The target is an MmcQ/YjbR family DNA-binding protein from Enterobacterales.

Target sequence: MTNSDLLTYCMSKPGAEQSVHSDWKATQIKSNGVLFAMVHEVKGRPAVSLKSTPALAELLREEHNDIFPSQHLNKSHWSTLYLDGSLKDSQIYYLVDASFDQIATVK

Starting antibody Fv, with heavy (HC) and light (LC) chains each numbered sequentially: VH: EVQLVQSGAEVKKPGASVKVSCKASGYTFDFYRMHWVRQAPGQGLEWIGYILPYVGQTTYARKFQGRVTMTADTSTSTVYMELSSLRSEDTAVYYCARPELFDKFSLAYWGQGTLVTVSS VL: DVQVTQSPSSLSASVGDRVTITCRSSQSLNFRGRLAVLSWYLHKPGKAPQLLIYEASDRASGVPDRFSGSGSGTDFTLTISSLQPEDFATYYCQQSLNNRATFGQGTKVEIK

Here is the predicted structure of the unmutated complex.
Amino acid sequence: MTNSDLLTYCMSKPGAEQSVHSDWKATQIKSNGVLFAMVHEVKGRPAVSLKSTPALAELLREEHNDIFPSQHLNKSHWSTLYLDGSLKDSQIYYLVDASFDQIATVK
Amino acid sequence: EVQLVQSGAEVKKPGASVKVSCKASGYTFDFYRMHWVRQAPGQGLEWIGYILPYVGQTTYARKFQGRVTMTADTSTSTVYMELSSLRSEDTAVYYCARPELFDKFSLAYWGQGTLVTVSS
Amino acid sequence: DVQVTQSPSSLSASVGDRVTITCRSSQSLNFRGRLAVLSWYLHKPGKAPQLLIYEASDRASGVPDRFSGSGSGTDFTLTISSLQPEDFATYYCQQSLNNRATFGQGTKVEIK
């Protein structure tokens, strides 16, 4: 999966808006002003940072070596994963959905 | 080891409600959807809906919208499915089922089933 | 709602036979061009259903190699390369497009 493929998917979410963070060379995607995805590169590889609870993040990182704490965002809530690693496209889409669903239900 | 243990068989009259429970063990309950699927005698499998316990988010099949309510109790790792305004055609075995991690609908783990009989 | 229809409704086969079951969807099940939201299940009377295949072609954990899935778009196939005694059961496909599921009507595989 490419950064462009992932960005297109994130932008399909209700109320999604994107902006560029030039210092991090990252595209931030927010819904109703709340960040749910950050598309960028890590060590020259395409990557995305996604939100979860600390408990879910810990579970995901224990289950997969390709899921690790974010360098730029709160490490307990934000995990980064490679788009060109061992995760299937369906698993990556699942995690985007999980991040979006979390922010959509928090009030 | 993942286990889903359902409540016992129920006999109900038309117009009543039934509440079936599904107690989960062997995994982190909150983060996996729990689905309900039924099979009426001589019929195929029929999907009813799911709940995501962590946030309480539900999705129901259009046929059951308005008659089904799913709830979760995270302190007991138990999901409940309540079906109201029962009819004879609601006689079925009701299963709870859980997908794998990273899955929404690929139902890898199933409860033993609960027979609900609706008769006069 | 997305509907799925299986063919045949039933078949008779002998141990060792190659069995093919088809599932046809009323809409394409391709998500983002390559992902197919289709699963296959085995169901025996008095037992819970068992997941065989997900994402059209991926074998679930512990499922023997004789089970394979293929297809994309609207047309999908479950193949059992060499039927075993424990494979006499009813098989269901399941679509899950648009965050809702429907099952096919089932295909009963009986001993000849």
């Amino acid at each position: 999966m490419t950064n462009s493929d992932l960005l297109t998917y994130c932008m399909s979410k209700p109320g999604a808006e994107q902006s560029v963070h030039s210092d991090w060379k990252a595209t931030q995607i927010k819904s109703n002003g709340v960040l749910f995805a950050m598309v960028h590169e890590v060590k020259g590889r395409p990557a995305v940072s996604l939100k979860s609870t600390p408990a879910l993040a810990e579970l995901l990182r224990e289950e997969h070596n390709d899921i690790f704490p974010s360098q730029h965002l709160n490490k307990s809530h934000w995990s980064t994963l490679y788009l060109d690693g061992s995760l299937k496209d369906s698993q990556i889409y699942y995690l985007v959905d999980a991040s979006f669903d979390q922010i959509a239900t928090v009030k | 080891e993942v286990q889903l243990v359902q409540s016992g068989a129920e006999v109900k009259k038309p117009g009543a409600s039934v509440k079936v429970s599904c107690k989960a063990s062997g995994y982190t309950f909150d983060f996996y959807r729990m689905h309900w699927v039924r099979q009426a005698p001589g019929q195929g499998l029929e999907w009813i809906g799911y709940i995501l316990p962590y946030v309480g988010q539900t999705t129901y099949a259009r046929k059951f919208q308005g008659r089904v309510t799913m709830t979760a109790d995270t302190s007991t790792s138990t999901v409940y499915m309540e079906l109201s305004s029962l009819r004879s055609e609601d006689t079925a075995v009701y299963y709870c089922a859980r997908p794998e991690l990273f899955d929404k609908f690929s139902l890898a783990y199933w409860g033993q089933g609960t027979l609900v009989t609706v008769s006069s | 709602d997305v509907q799925v229809t299986q063919s045949p409704s039933s078949l008779s086969a002998s141990v060792g036979d190659r069995v093919t079951i088809t599932c046809r969807s009323s809409q394409s099940l391709n998500f983002r061009g390559r992902l197919a939201v289709l699963s296959w299940y085995l169901h025996k009377p008095g037992k819970a259903p068992q997941l065989l295949i997900y994402e059209a072609s991926d074998r679930a954990s512990g499922v023997p190699d004789r089970f394979s899935g293929s297809g994309s778009g609207t047309d999908f196939t479950l193949t059992i390369s060499s039927l075993q005694p424990e494979d006499f059961a009813t098989y269901y496909c399941q679509q899950s497009l648009n965050n809702r599921a429907t099952f096919g009507q089932g295909t009963k595989v009986e001993i000849k």

All structures and effects described here are computed predictions, and none has been confirmed by experiment.

## Trial 1: LC p.Phe31Arg

The LC p.Phe31Arg variant is expected to bind far more weakly than the starting design, which remains the current lead. LC Phe31, in CDR-L1, rests against target Tyr9 and Tyr93, whereas the arginine variant cannot be placed reliably. A flexible, charged side chain probably substitutes poorly for ring-to-ring packing.

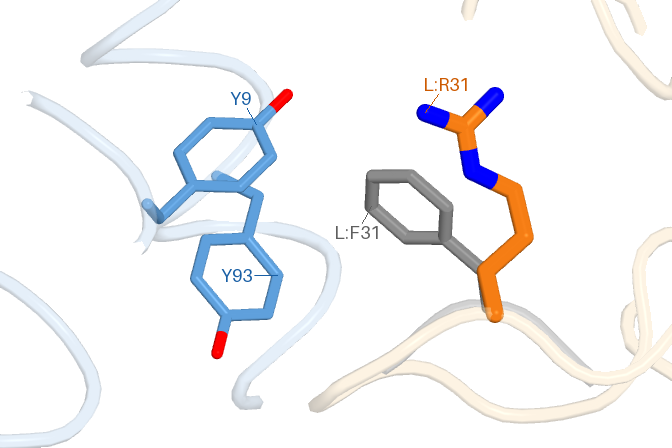
LC p.Phe31Arg beside target Tyr9 and Tyr93, with the old side chain gray, the new one orange and target residues blue. In every panel, a dashed line is a polar contact in that particular model; the discussion ignores those that don't recur across predictions.

## Trial 2: HC p.Phe31His

For HC p.Phe31His, the prediction is essentially unchanged binding. In CDR-H1, phenylalanine covers target Ala55 and Leu56. Histidine keeps Leu56 and exchanges Ala55 for packing and a hydrogen bond with target Thr53, while HC Tyr54 reaches target Gln102. These gains seem only to offset the lost nonpolar contact, and phenylalanine stays.

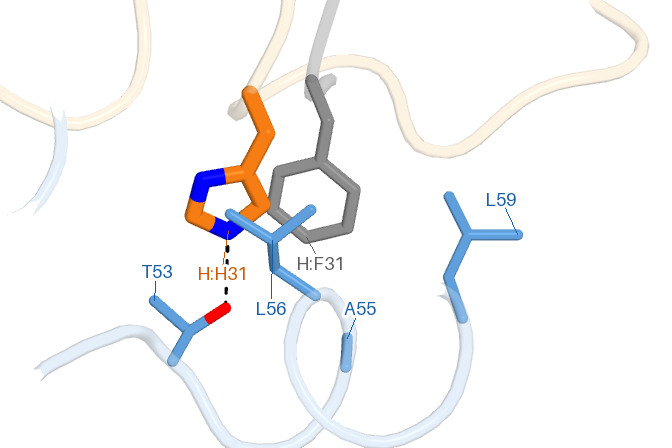
HC p.Phe31His with target Thr53, Ala55, Leu56 and Leu59.

## Trial 3: HC p.Leu101Phe

The HC p.Leu101Phe variant is modelled as associating far less readily than the current lead. The CDR-H3 leucine lies against Leu59 on a target helix, and with phenylalanine no dependable arrangement emerges. The rigid ring may be too bulky here, and leucine is retained.

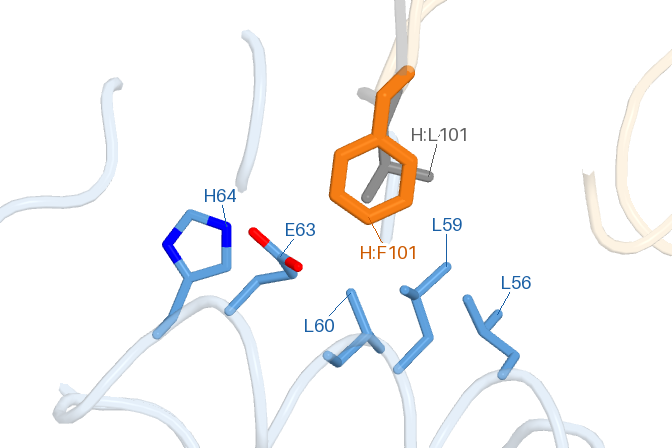
HC p.Leu101Phe among target Leu56, Leu59, Leu60, Glu63 and His64.

## Trial 4: HC p.Lys104Ile

HC p.Lys104Ile is expected to give weaker binding than the current lead and is dropped. This CDR-H3 lysine lies along target Tyr94 and Asp97, forming a salt bridge with the latter. The variant's contacts are uncertain, but isoleucine cannot pair with a carboxylate, which plausibly contributes to the loss.

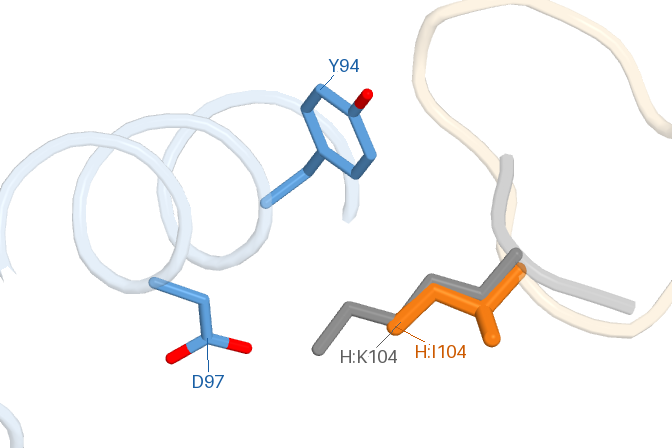
HC p.Lys104Ile near target Tyr94 and Asp97.

## Trial 5: LC p.Phe31Pro

The prediction for LC p.Phe31Pro is sharply reduced binding, so the current lead stands. Packing against target Tyr9 and Tyr93 gives way to an ill-defined complex. Proline offers no aromatic face, and its constrained backbone may also distort CDR-L1.

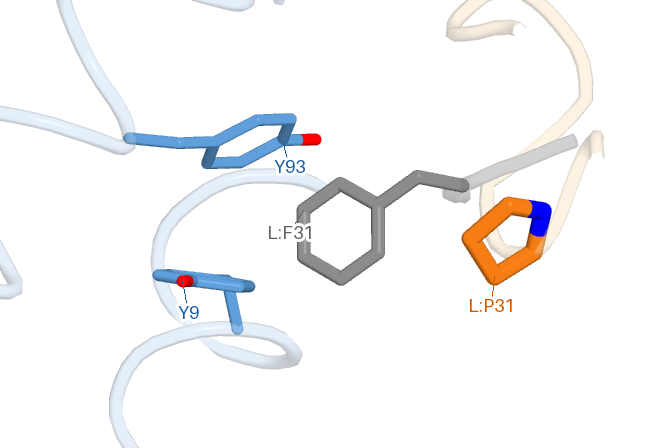
LC p.Phe31Pro with target Tyr9 and Tyr93.

## Trial 6: LC p.Phe31Met

With LC p.Phe31Met, the binder is predicted to associate far less readily than the current lead. Methionine preserves hydrophobicity, yet finds no convincing position against target Tyr9 and Tyr93. Taken with arginine and proline, this suggests that the tyrosines favor a flat ring, and phenylalanine is kept.

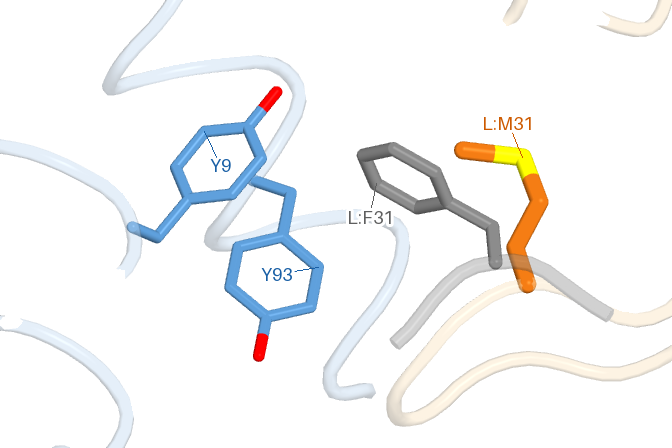
LC p.Phe31Met next to target Tyr9 and Tyr93.

## Trial 7: HC p.Phe102Leu

The HC p.Phe102Leu variant is expected to bind more strongly and becomes the current lead. In CDR-H3, phenylalanine contacts target Leu60, His64, Gln91, Tyr94 and Leu95, and leucine keeps all but His64. HC Arg33 trades its salt bridge with target Asp101 for a hydrogen bond to Tyr94, while HC Lys104 loses packing with target Asp97 but keeps the charge pairing. The smaller side chain may sit more comfortably in this largely nonpolar pocket, although the contacts alone do not establish why.

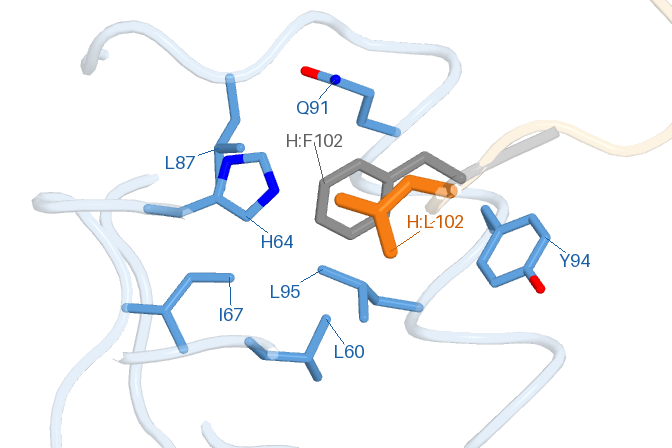
HC p.Phe102Leu among target Leu60, His64, Gln91, Tyr94, Leu95 and their neighbors.

## Trial 8: HC p.Tyr54Ser

HC p.Tyr54Ser has little predicted effect on binding and is not carried forward. The CDR-H2 tyrosine leans on target Thr53, whereas serine makes no lasting contact. HC Phe31 meanwhile picks up target Leu59, so the lost contact may be either minor or compensated.

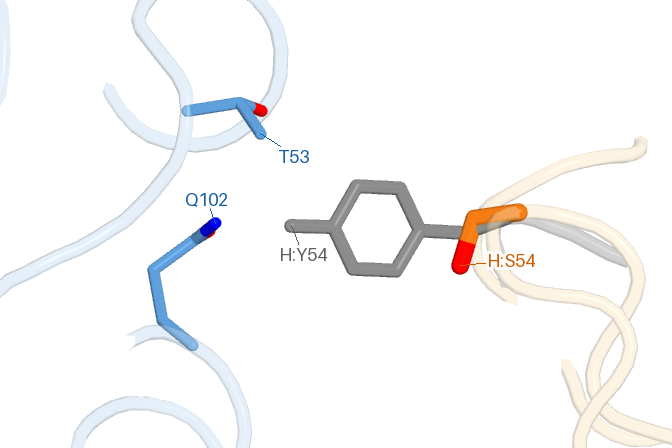
HC p.Tyr54Ser with target Thr53 and Gln102.

## Trial 9: HC p.Phe31Tyr

The HC p.Phe31Tyr variant is computed to associate about as readily as the current lead, which stays. Tyrosine preserves the packing with target Ala55 and Leu56 and adds a hydrogen bond to Thr53. As with histidine, that bond brings no evident benefit, perhaps because it merely replaces bonds to water.

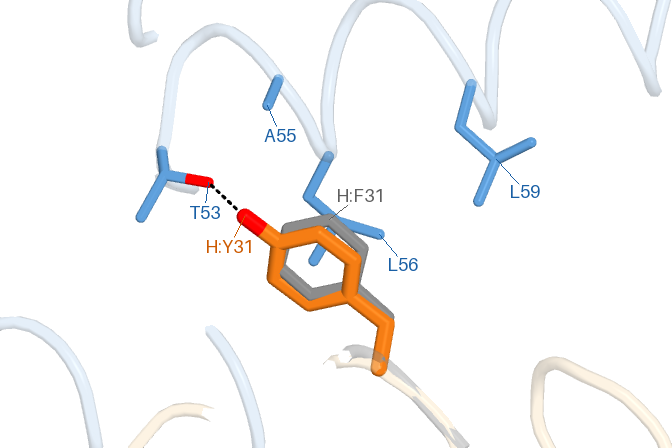
HC p.Phe31Tyr beside target Thr53, Ala55, Leu56 and Leu59.

## Trial 10: LC p.Tyr54His

LC p.Tyr54His is expected to leave binding on par with the current lead and is not adopted. At this framework position, either ring only grazes target Lys88, consistent with a peripheral role. A salt bridge appears between LC Arg34 and target Asp5 without a net advantage.

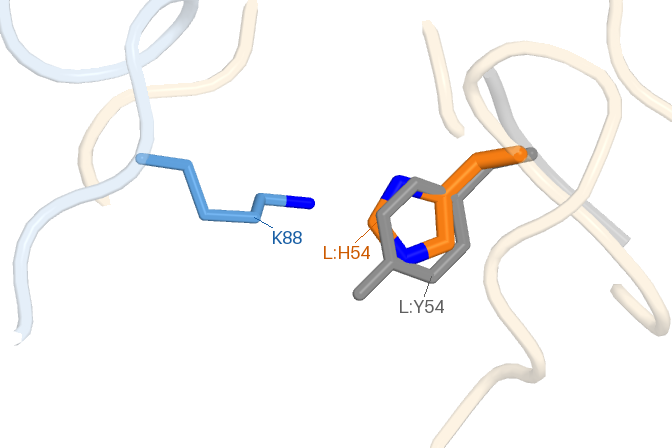
LC p.Tyr54His near target Lys88.

## Trial 11: HC p.Lys104Trp

For HC p.Lys104Trp, the prediction is a large loss of binding, and lysine remains. Tryptophan touches target Tyr94 and Asp97 but forfeits the salt bridge to Asp97. Bridges gained elsewhere, from HC Arg33 to target Asp101 and from LC Arg34 to target Asp5, do not compensate. Together with isoleucine, this points to a need for positive charge here.

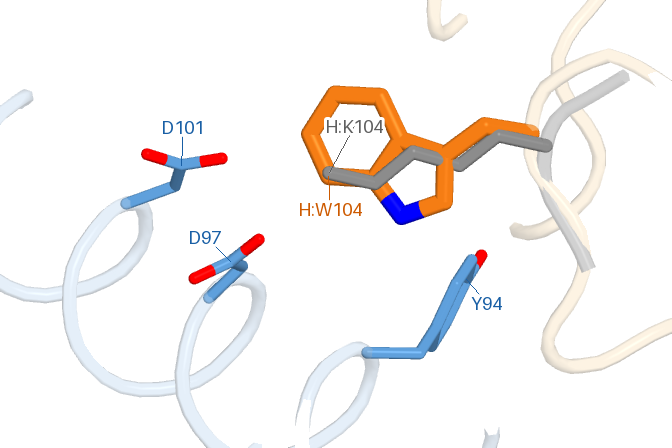
HC p.Lys104Trp with target Tyr94, Asp97 and Asp101.

## Trial 12: LC p.Arg32Pro

The LC p.Arg32Pro variant is predicted to associate less readily than the current lead and is set aside. The CDR-L1 arginine stretches across target Tyr9 and Tyr93, while proline reaches only Tyr93. Losing Tyr9 is a likely cause, possibly compounded by a stiffer loop.

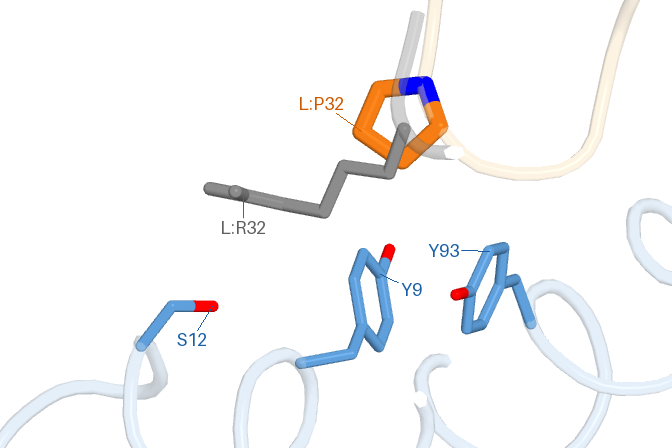
LC p.Arg32Pro beside target Tyr9, Ser12 and Tyr93.

## Trial 13: LC p.Tyr54Trp

The LC p.Tyr54Trp variant is expected to bind about as well as the current lead, so tyrosine stays. The larger indole settles against target Lys88, which tyrosine only brushes. Covering this loop lysine, already paired with LC Glu55 and LC Asp58, apparently adds little.

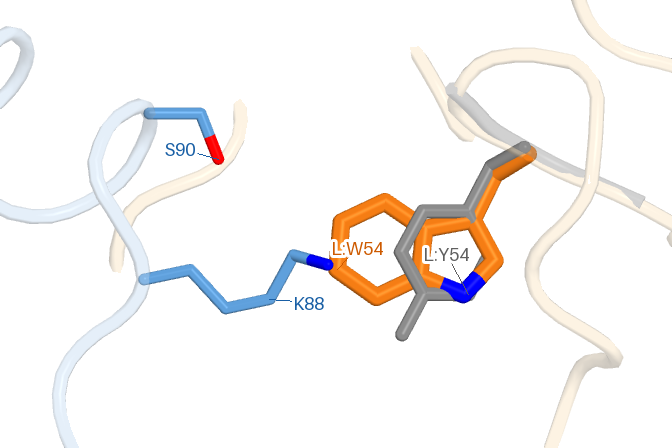
LC p.Tyr54Trp with target Lys88 and Ser90.

## Trial 14: HC p.Leu102Ile

The computed effect of HC p.Leu102Ile is a steep fall in binding, and leucine is kept. Leucine nestles among target Leu60, Gln91, Tyr94 and Leu95, but its isomer yields no trustworthy placement. Since size and hydrophobicity hardly change, branching next to the backbone probably gives a shape that the pocket or loop accommodates poorly.

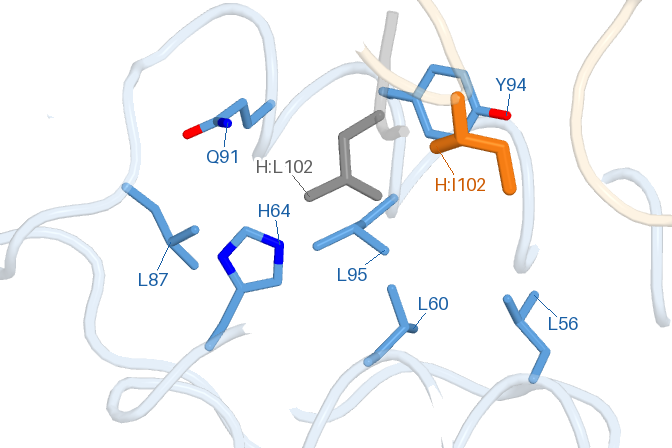
HC p.Leu102Ile superimposed on the earlier design's pose, with target residues including Leu60, Gln91, Tyr94 and Leu95.

## Trial 15: HC p.Leu101Tyr

With HC p.Leu101Tyr, the binder is modelled as associating far less readily than the current lead, which is retained. Leucine's contact with target Leu59 has no well-defined counterpart in the variant. The parallel with phenylalanine implicates aromatic bulk more than the hydroxyl group.

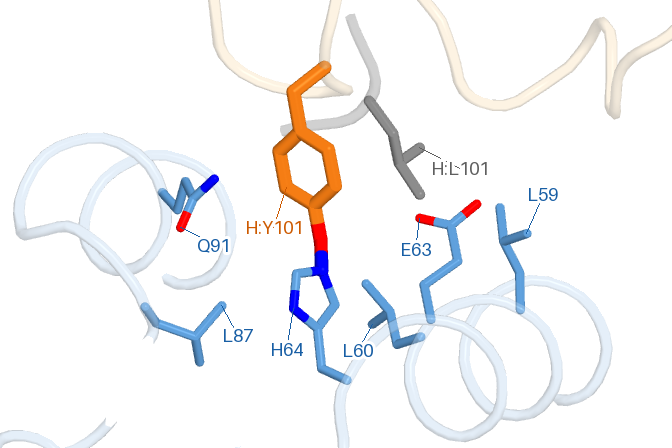
HC p.Leu101Tyr among target Leu59, Leu60, Glu63, His64, Leu87 and Gln91.

## Trial 16: HC p.Leu102His

HC p.Leu102His is expected to give much weaker binding than the current lead and is discarded. Where leucine meets target Leu60, Gln91, Tyr94 and Leu95, the histidine variant's position is unresolved. Burying polar ring nitrogens among leucines is likely to be costly.

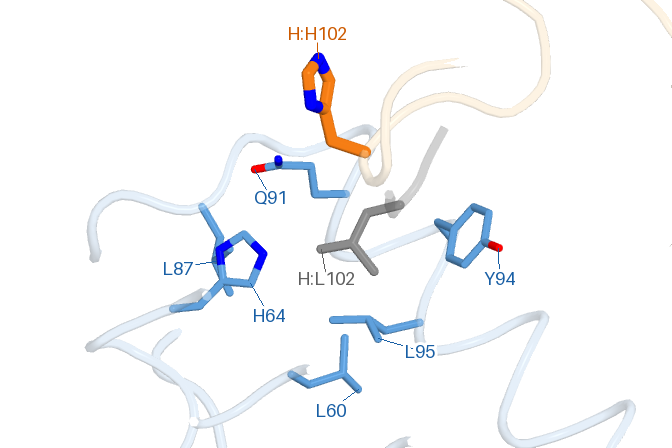
HC p.Leu102His overlaid on the earlier design's pose, with target Leu60, His64, Leu87, Gln91, Tyr94 and Leu95.

## Trial 17: HC p.Val55Leu

For HC p.Val55Leu, the prediction is enhanced binding, and the replacement joins HC p.Phe102Leu in the current lead. Valine in CDR-H2 makes no persistent contact, while the longer leucine just reaches target Asp101, Gln102 and Thr105. HC Phe31 gains target Leu59 and HC Tyr54 gains target Leu56, although HC Leu102 loses target Leu60. Because the new leucine's contacts are so light, the benefit may partly reflect a resettling of neighboring loops.

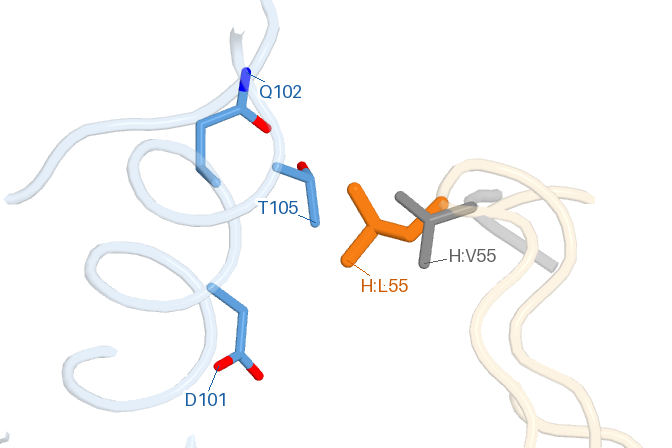
HC p.Val55Leu near target Asp101, Gln102 and Thr105.

## Trial 18: LC p.Leu35Tyr

The LC p.Leu35Tyr variant is predicted to associate more readily than the current lead and takes its place. Leucine in CDR-L1 contacts target Ser90 and Tyr93, and tyrosine extends this to Asp89. LC Arg34 also comes to lie against target Met1 and Asp5, forming a salt bridge with Asp5. That bridge accompanies no gain in trials 10 and 11, so the broader packing may matter more.

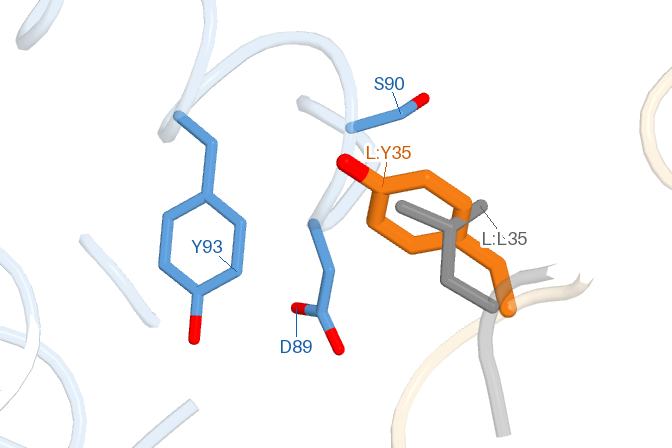
LC p.Leu35Tyr with target Asp89, Ser90 and Tyr93.

## The resulting design

The best design overall combines HC p.Val55Leu/p.Phe102Leu with LC p.Leu35Tyr. It is predicted to bind far better than the starting design, and its interface is modelled with confidence.

Its sequence: VH: EVQLVQSGAEVKKPGASVKVSCKASGYTFDFYRMHWVRQAPGQGLEWIGYILPYLGQTTYARKFQGRVTMTADTSTSTVYMELSSLRSEDTAVYYCARPELLDKFSLAYWGQGTLVTVSS VL: DVQVTQSPSSLSASVGDRVTITCRSSQSLNFRGRYAVLSWYLHKPGKAPQLLIYEASDRASGVPDRFSGSGSGTDFTLTISSLQPEDFATYYCQQSLNNRATFGQGTKVEIK

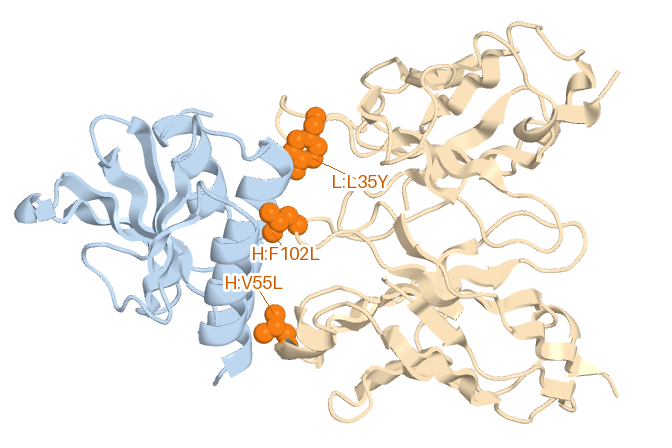
The whole complex, with the target pale blue, the binder pale orange, and the side chains from HC p.Val55Leu/p.Phe102Leu and LC p.Leu35Tyr as orange spheres.

## What the target favors

In CDR-H3, the predictions favor closely fitted aliphatic side chains beside a positive charge. HC Leu101 meets target Leu59 and Leu60, with a backbone hydrogen bond to Tyr94. HC Leu102 sits among target His64, Gln91, Tyr94 and Leu95, and HC Lys104 pairs with target Asp97.

In CDR-L1, they favor an aromatic ring at LC 31 and a long side chain such as arginine at LC 32, both against target Tyr9 and Tyr93, with tyrosine at LC 35. Salt bridges flank this patch, from LC Arg34 to target Asp5 and Asp89 and from LC Glu55 and LC Asp58 to target Lys88, though no trial tests them directly.

Elsewhere, leucine is preferred to valine at HC 55, while HC 31, HC 54 and LC 54 tolerate the replacements tried without benefit. The predictions argue against aromatic rings at HC 101, rings or β-branching at HC 102, uncharged hydrophobic residues at HC 104, nonaromatic residues at LC 31 and proline at LC 32.